Mutational analysis of a nanobody against a Burkholderiales RNA-binding protein

Target, an RNA-binding protein from Burkholderiales: MSRLLLTNIEPNTADDEVRALLEKYGLPPCDVIEQVPGDGTRPSVVMTFDDIDPDTLHKYAERIHHMFWKGRELTAQVLSDRFS

Starting nanobody: EVQLVESGGGLVQPGGSLRLSCAASGFTFGKLAMGWFRQAPGQEREFVALIIIKTGWTDYSDSAKGRFTISRDNAKNTVYLQMNSLKPEDTGVYFCAAEILFREDPTEPNKIYWGQGTQVTVSS

A model of the two together, with the target as the first chain:
């Protein structure tokens, strides 16, 4: 299990748009996606990948890290599996 | 370097409550993920809860869900673990942990920072 944090997403981006981004750039589909709006100006999503290790997910994340998407430069960070 | 100072452990009766605190320093608080682990004697250290400071997103172990709440106070650079409905099996040393989430170079090794631990004892 590993997680991907995308930040600086255009406000009001739907879950389906994020899933489409992953597919377009050849990332595996996530098993869970959670919106985290914060104050609403720079929302984030946290995606869970049940069957992907963090090192493998990190390689996929490089495809979209610092990408310009929907008018904004994304950051993509991999979370360790609960500090491991 | 990230430094973590834990407090709030103690002796409590079954069904009681405790709140643990972990003050972080030495790095930008908003760029951390922070959380709690626990270790009973003779057991491996196990995950309890985490929070991503920037977003407020939380994750809990199955044993913690519904009884424990992790929270943050950005003004104090502090994370709390509110533990309710405590059981004897919750007894152990509770460790604060931190991870720097935003790294400019993704090839840098990941590093986990640990507190000293605080004892929680749930006993009649």
């Amino acid at each position: 299990m590993s997680r991907l944090l995308l930040t600086n997403i255009e406000p009001n981006t739907a879950d389906d748009e994020v899933r489409a981004l992953l597919e377009k750039y050849g990332l595996p589909p996530c098993d869970v996606i959670e919106q985290v709006p914060g104050d609403g100006t720079r929302p984030s999503v946290v995606m869970t990948f049940d069957d992907i290790d963090p090192d493998t997910l990190h390689k996929y994340a490089e495809r979209i890290h610092h990408m310009f998407w929907k008018g904004r430069e994304l950051t993509a960070q991999v979370l360790s599996d609960r500090f491991s | 370097e990230v430094q973590l100072v834990e407090s709030g452990g103690g002796l409590v009766q079954p069904g009681g409550s405790l709140r643990l605190s972990c003050a972080a320093s030495g790095f930008t608080f908003g760029k951390l993920a922070m959380g709690w682990f626990r270790q009973a004697p003779g057991q491996e250290r196990e995950f309890v809860a985490l929070i991503i400071i920037k977003t407020g997103w939380t994750d809990y172990s199955d044993s913690a869900k519904g009884r424990f709440t992790i929270s943050r106070d950005n003004a104090k650079n502090t994370v709390y673990l509110q533990m309710n409905s405590l059981k004897p099996e919750d007894t152990g040393v509770y460790f604060c942990a931190a991870e720097i989430l935003f790294r400019e170079d993704p090839t840098e090794p990941n590093k986990i920072y640990w507190g000293q631990g605080t004892q929680v004892t749930v006993s009649s």

The site centered on the target's C-terminal loop and neighboring strands. Target Phe83 lay among binder Ala33, Phe37, Leu50, Ala97, Glu99 and Ile112. In the binder's CDR2, Trp57 covered target Arg3, Glu34, Val36 and Val46, while Asp59 formed salt bridges with target Arg3 and Arg82.

All structures and outcomes were computed predictions, not measurements. Each variant was compared with the parent sequence, the best design at that point. Mutations refer to the binder, and numbering is sequential along each chain, not by an antibody scheme.

1. L50W and F102G replaced CDR2 Leu50, which lay against target Arg82 and Phe83, and CDR3 Phe102, which touched target Gln77. For this pair, predicted binding suffered greatly. No reliable pose emerged; crowding by tryptophan or loss of the phenyl ring could have been responsible.

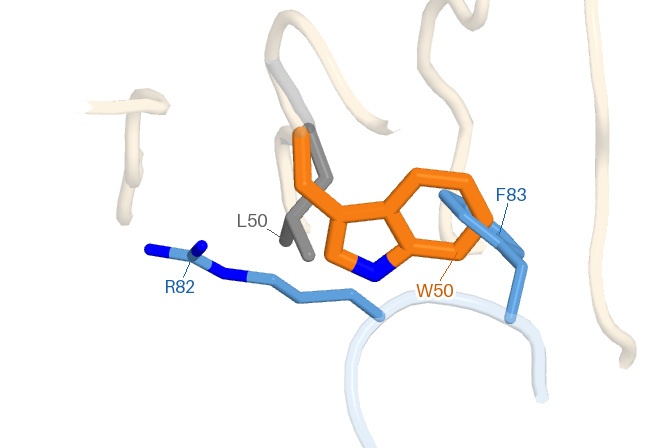
L50W overlaid on the parent pose, with the old side chain gray, the new one orange, and target Arg82 and Phe83 blue. Each close-up shows one of several predicted models, with close polar atoms joined by dashes; the text counts only contacts that most of the models share.

2. T55E altered a CDR2 threonine that grazed target Leu5, Val36 and Ser44. The prediction flagged it as possibly neutral for affinity, and it was not retained. Glu55 contacted target Leu5 and hydrogen-bonded to Ser44, and binder Arg103 bonded to target His58. The cost of partly burying a charge may have offset these gains.

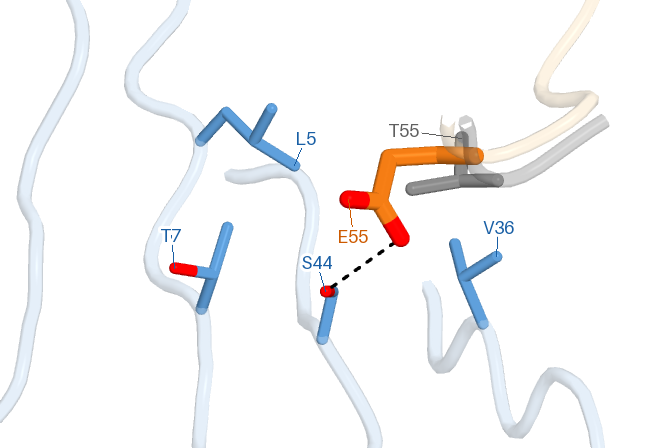
T55E beside target Leu5, Thr7, Val36 and Ser44.

3. F102T and I112W changed the CDR3 residues resting on target Gln77 and Phe83, respectively. The computed verdict was greatly reduced binding. The complex could not be modelled with confidence, so the effects of shrinking one side chain and enlarging the other remained unresolved.

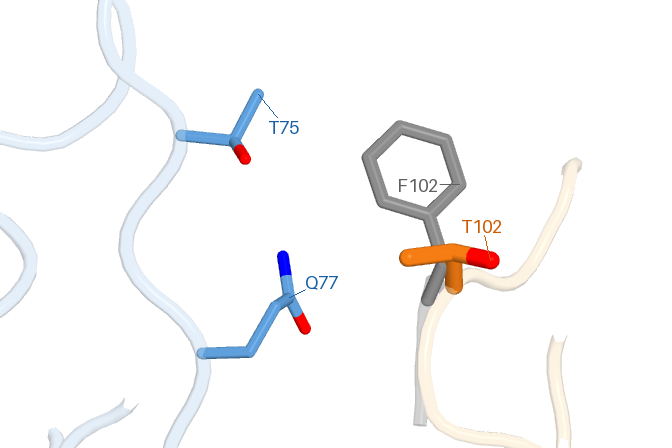
F102T overlaid on the parent pose, near target Thr75 and Gln77.

4. L50F and L101V replaced Leu50, beside target Arg82 and Phe83, and CDR3 Leu101, beside target Leu79. With these mutations, expected binding suffered severely. There was no dependable pose. Both positions stayed hydrophobic, suggesting that shape mattered at one or both.

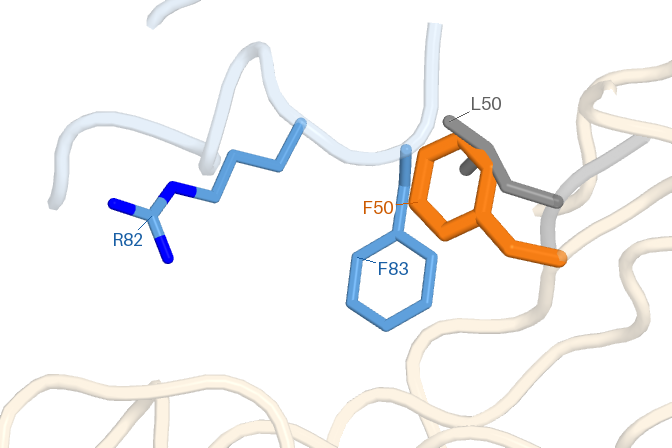
L50F beside target Arg82 and Phe83.

5. D59E lengthened the aspartate paired with target Arg3 and Arg82, and P106Y replaced a CDR3 proline against target His58. The prediction flagged a possible large affinity loss. The binder's placement was uncertain; a displaced carboxylate or a loop deprived of proline's rigidity might have contributed.

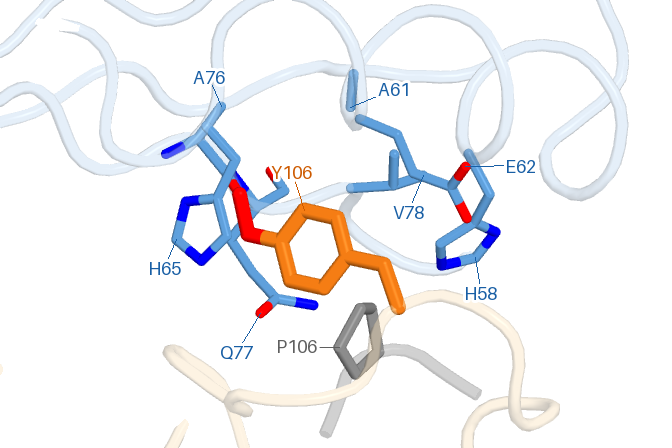
P106Y near target His58, Glu62, His65 and Gln77.

6. G35P and F102I changed CDR1 Gly35, in marginal contact with target Phe83, and Phe102, against target Gln77. The verdict was sharply reduced predicted binding. No trustworthy pose resulted. Proline may have distorted the backbone, although its effect was not separated from that of F102I.

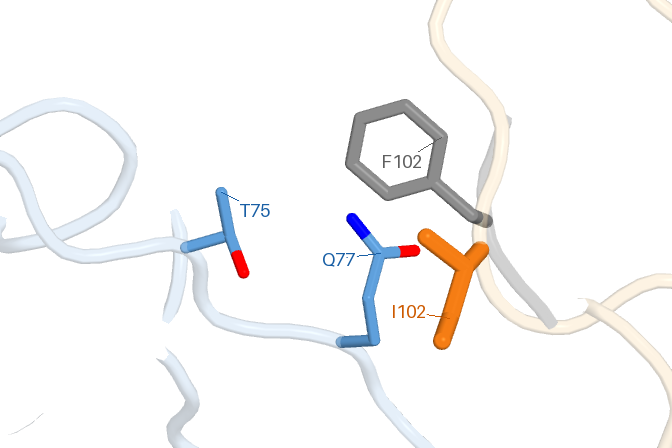
F102I overlaid on the parent pose, near target Thr75 and Gln77.

7. L101M and P106S altered the CDR3 contacts with target Leu79 and His58, respectively. In this case, modelled binding suffered. Met101 still reached target Leu79, but Ser106 only brushed target His58 and Glu62, and binder Leu50 lost target Arg82. Looser packing was a plausible cause.

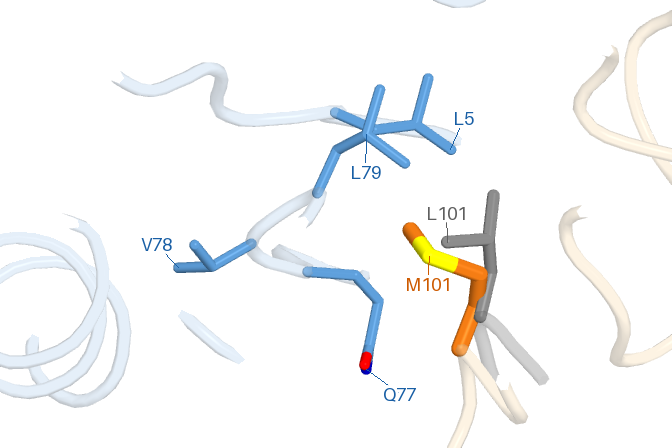
L101M near target Leu5, Gln77, Val78 and Leu79.

8. A97F enlarged an alanine at the base of CDR3 that touched target Phe83. It was flagged for a possible large loss of predicted affinity. No reliable pose was found, perhaps because the new ring occupied space needed by target Phe83.

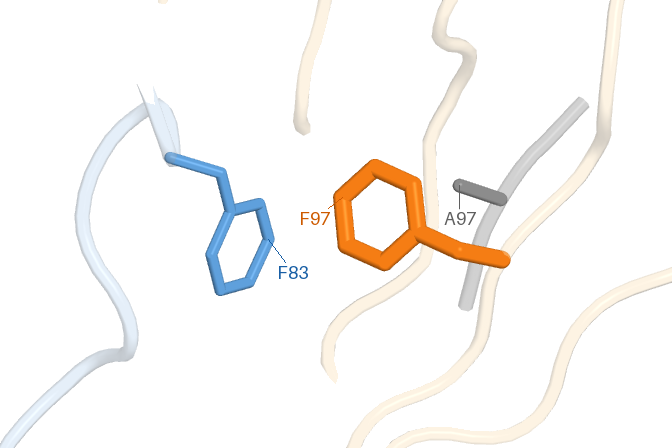
A97F beside target Phe83.

9. A97V changed the same contact with target Phe83, and T107S changed a CDR3 residue with no consistent target partner. The computed verdict was improved binding, and this variant became the parent sequence. Val97 kept the contact, while binder Arg103 settled against target His58. Valine evidently fitted better than phenylalanine, but neither mutation could be credited alone.

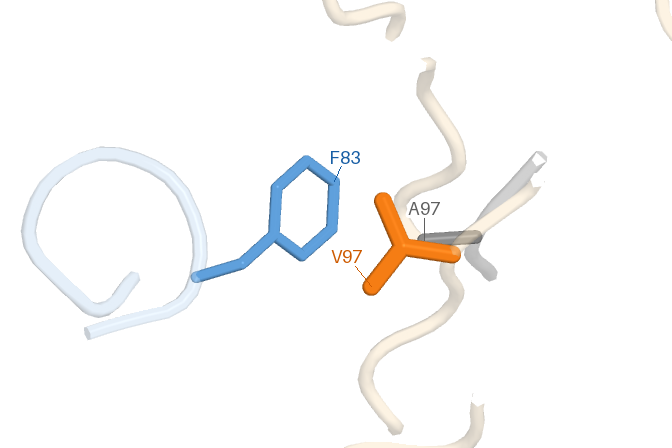
A97V beside target Phe83.

10. K54L replaced a CDR2 lysine lying against target Thr7. With this mutation, predicted binding suffered. Leu54 scarcely reached that threonine, and binder Arg103 lost a salt bridge to target Asp55. Lysine's length or charge probably suited this edge of the site better.

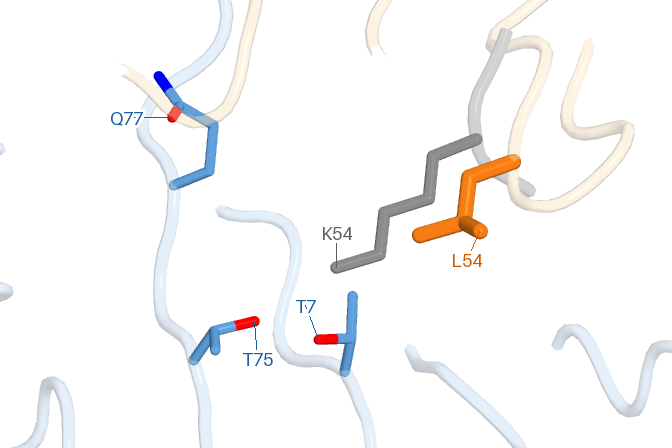
K54L near target Thr7, Thr75 and Gln77.

11. M34I changed a CDR1 methionine at the fringe of target Phe83, and V97A reverted the valine touching that ring. The prediction flagged a possible steep fall in affinity. No credible pose was available to explain it, though branching at position 34 might have disturbed the nanobody core.

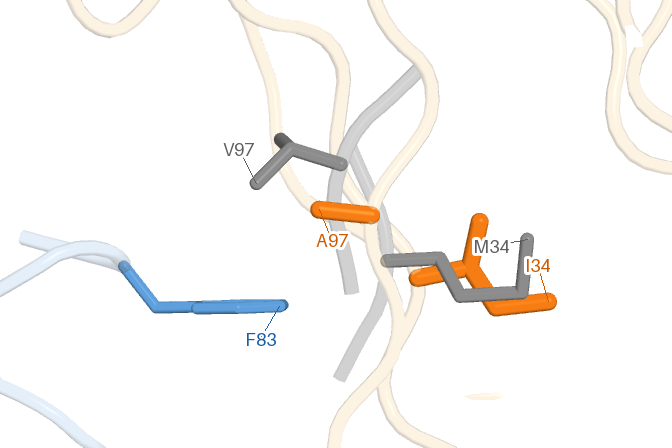
V97A and M34I around target Phe83.

12. T55V replaced Thr55, by then resting on target Leu5, and V97A again shortened the contact with target Phe83. The verdict was improved predicted binding, and both mutations were carried forward. Val55 contacted target Leu5 and Val36, and Ala97 retained target Phe83. Exchanging a hydroxyl for a methyl plausibly suited the hydrophobic strand surface, although T55V was not tested alone. The result also cast suspicion on M34I in variant 11.

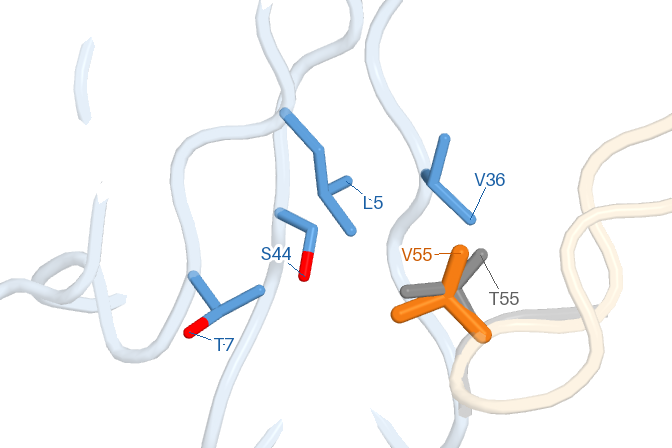
T55V beside target Leu5, Thr7, Val36 and Ser44.

13. L50N changed Leu50, against target Phe83, and E99L replaced CDR3 Glu99, which touched target Leu79, Ser80 and Phe83 and hydrogen-bonded to the Ser80 backbone. Here, modelled binding suffered greatly. Both new residues reached target Phe83, but the pose shifted, the hydrogen bond disappeared, and contacts with target Asp55 and His58 were lost. The swaps probably put polarity beside a ring while removing it where the backbone needed a partner.

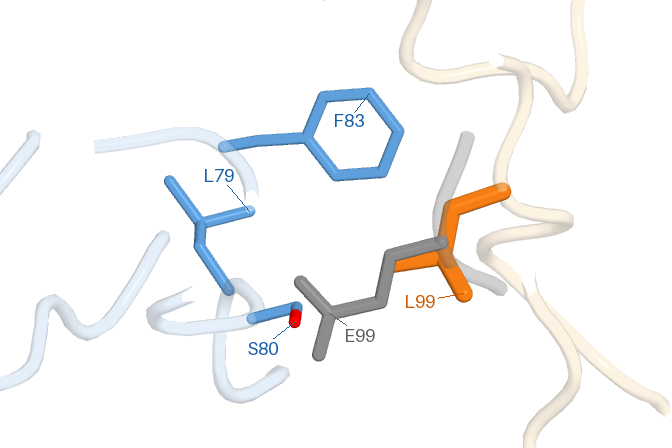
E99L near target Leu79, Ser80 and Phe83.

14. L50Y and V55Y replaced Leu50, against target Phe83, and Val55, against target Leu5 and Val36. The pair was flagged for a possible loss of predicted affinity. Tyr50 added target Leu79, and Tyr55 hydrogen-bonded to target Ser44, but the binder shifted and CDR3 lost contacts with target Asp55 and His58. The larger rings apparently fitted only at the expense of existing interactions.

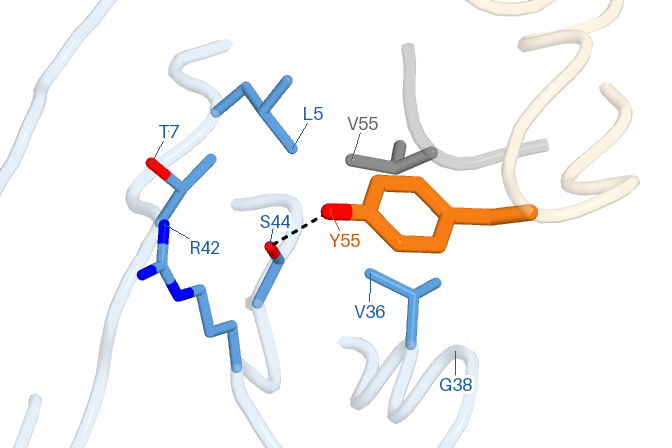
V55Y near target Leu5, Val36, Gly38 and Ser44.

15. E99Q neutralized the glutamate bonded to the target Ser80 backbone, and I112E replaced the isoleucine against target Phe83. The computed verdict was improved binding, and both entered the parent sequence. Gln99 hydrogen-bonded to the backbones of target Val78 and Ser80, while Glu112 bonded to target Ser80 and the Arg82 backbone. An amide both donates and accepts hydrogen bonds, which may have suited this loop, but the mutations were not separated. Binder Arg45 also approached target Arg82, a potential repulsion.

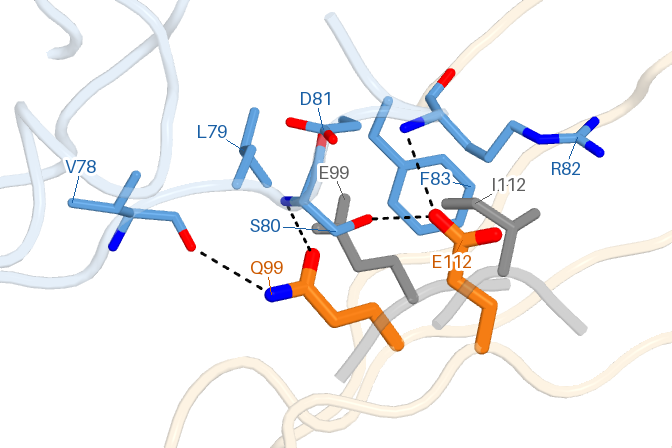
E99Q and I112E along the target segment from Val78 to Phe83.

16. E112L removed the new glutamate bonded to target Ser80 and Arg82. With this change, predicted binding improved, and Leu112 was retained. It lay against target Arg82 and Phe83, binder Phe47 gained target Phe83 and Ser84, and binder Pro109 reached target His58. Binder Arg45 no longer crowded target Arg82. Nonpolar packing and reduced repulsion probably outweighed the lost hydrogen bonds.

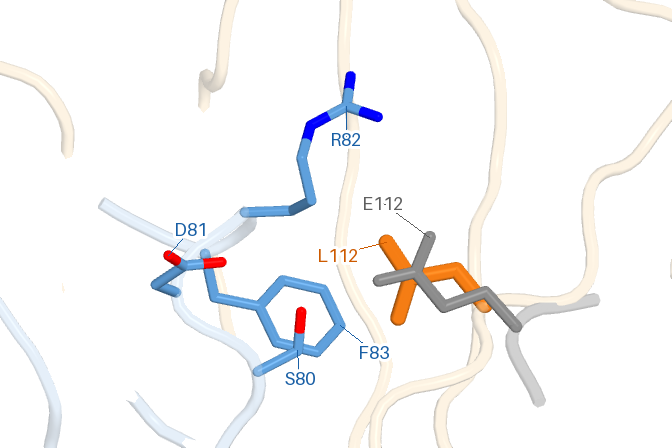
E112L beside target Ser80, Asp81, Arg82 and Phe83.

17. A33M and L50F enlarged CDR1 Ala33, which skimmed target Leu79 and Phe83, and Leu50, against target Phe83. The prediction flagged a possible affinity loss. Met33 engaged both of its neighbors and Phe50 added target Arg3, but binder Gln99 lost target Leu79 and its bond to the Val78 backbone. The added bulk may have displaced the target loop.

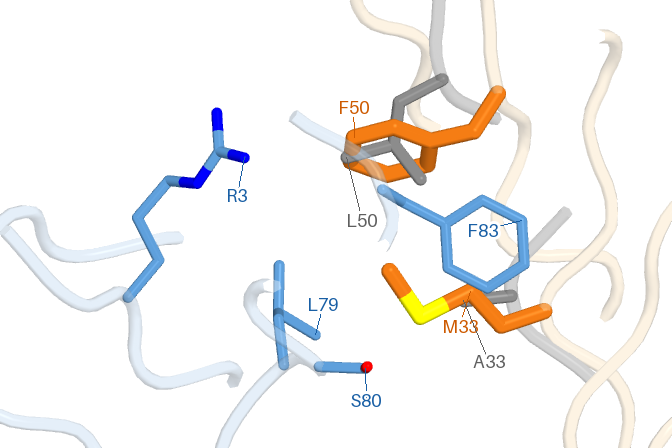
L50F and A33M near target Arg3, Leu79, Ser80 and Phe83.

18. I52Y replaced the CDR2 isoleucine bridging target Leu5 and Leu79. The verdict was greatly reduced predicted binding. Tyr52 hydrogen-bonded to the target Ser80 backbone but left Leu5, and in the shifted pose binder Val55 lost target Val36. Tyrosine was probably too long for this hydrophobic patch.

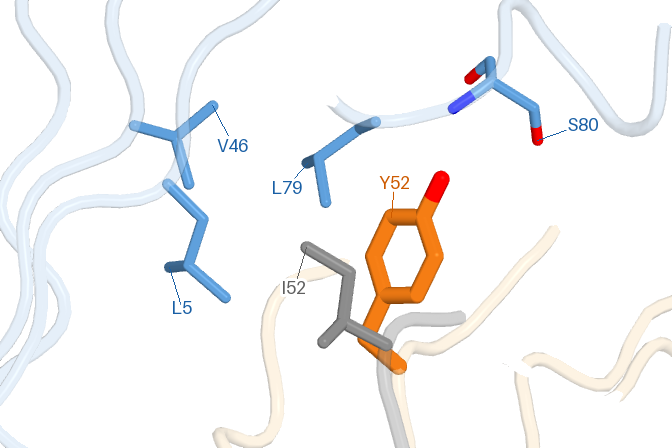
I52Y near target Leu5, Val46, Leu79 and Ser80.

19. L101V shortened the leucine against target Gln77 and Leu79. With this single mutation, expected binding suffered severely. Val101 kept both partners, so local contacts did not explain the result. However, binder Pro109 and Asn110 lost contacts with target Pro54, Asp55 and His58, suggesting that branching near the backbone had reshaped CDR3. L101V might therefore have sufficed for the loss in variant 4.

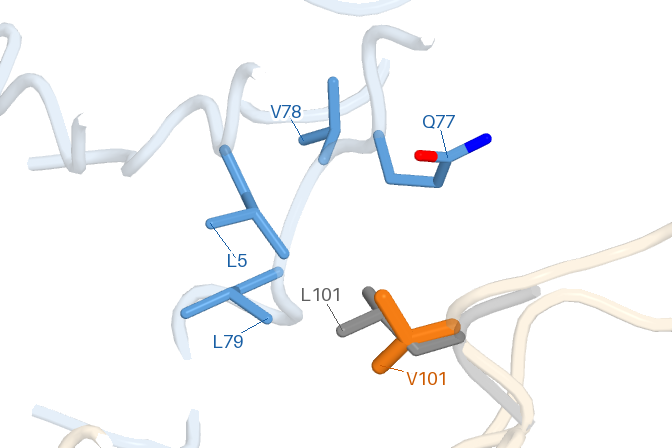
L101V near target Leu5, Gln77, Val78 and Leu79.

The best design was variant 16, which differed from the start by T55V, E99Q, T107S and I112L. Its interface was modelled with confidence, and its predicted binding was far better than that of the starting nanobody.

Final sequence: EVQLVESGGGLVQPGGSLRLSCAASGFTFGKLAMGWFRQAPGQEREFVALIIIKVGWTDYSDSAKGRFTISRDNAKNTVYLQMNSLKPEDTGVYFCAAQILFREDPSEPNKLYWGQGTQVTVSS

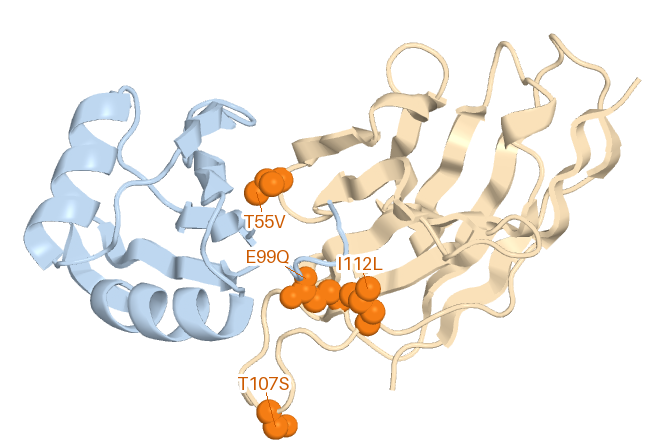
The whole final complex, with the target pale blue, the binder pale orange and side chains that differ from the start as orange spheres.

Overall, the predictions favored a hydrophobic enclosure for target Phe83, formed by binder Phe37, Phe47, Leu50 and Leu112, with a small residue at 97 and a glutamine at 99 to bond with the target backbone. Over the target strands, they favored compact aliphatic residues at binder positions 52 and 55, and lysine over leucine at 54. Binder Trp57, Asp59 and Phe102 supplied aromatic packing and a salt bridge to target Arg3, though none was tested alone. Leucine at 101 appeared to help binder Pro109 and Asn110 reach the target helix.

The predictions disfavored tyrosine at 52, phenylalanine at 97 and valine at 101. Every variant that replaced binder Leu50, Phe102 or Pro106 also fared worse, although each carried a second mutation. New contacts from bulky side chains brought no predicted benefit when they displaced existing ones.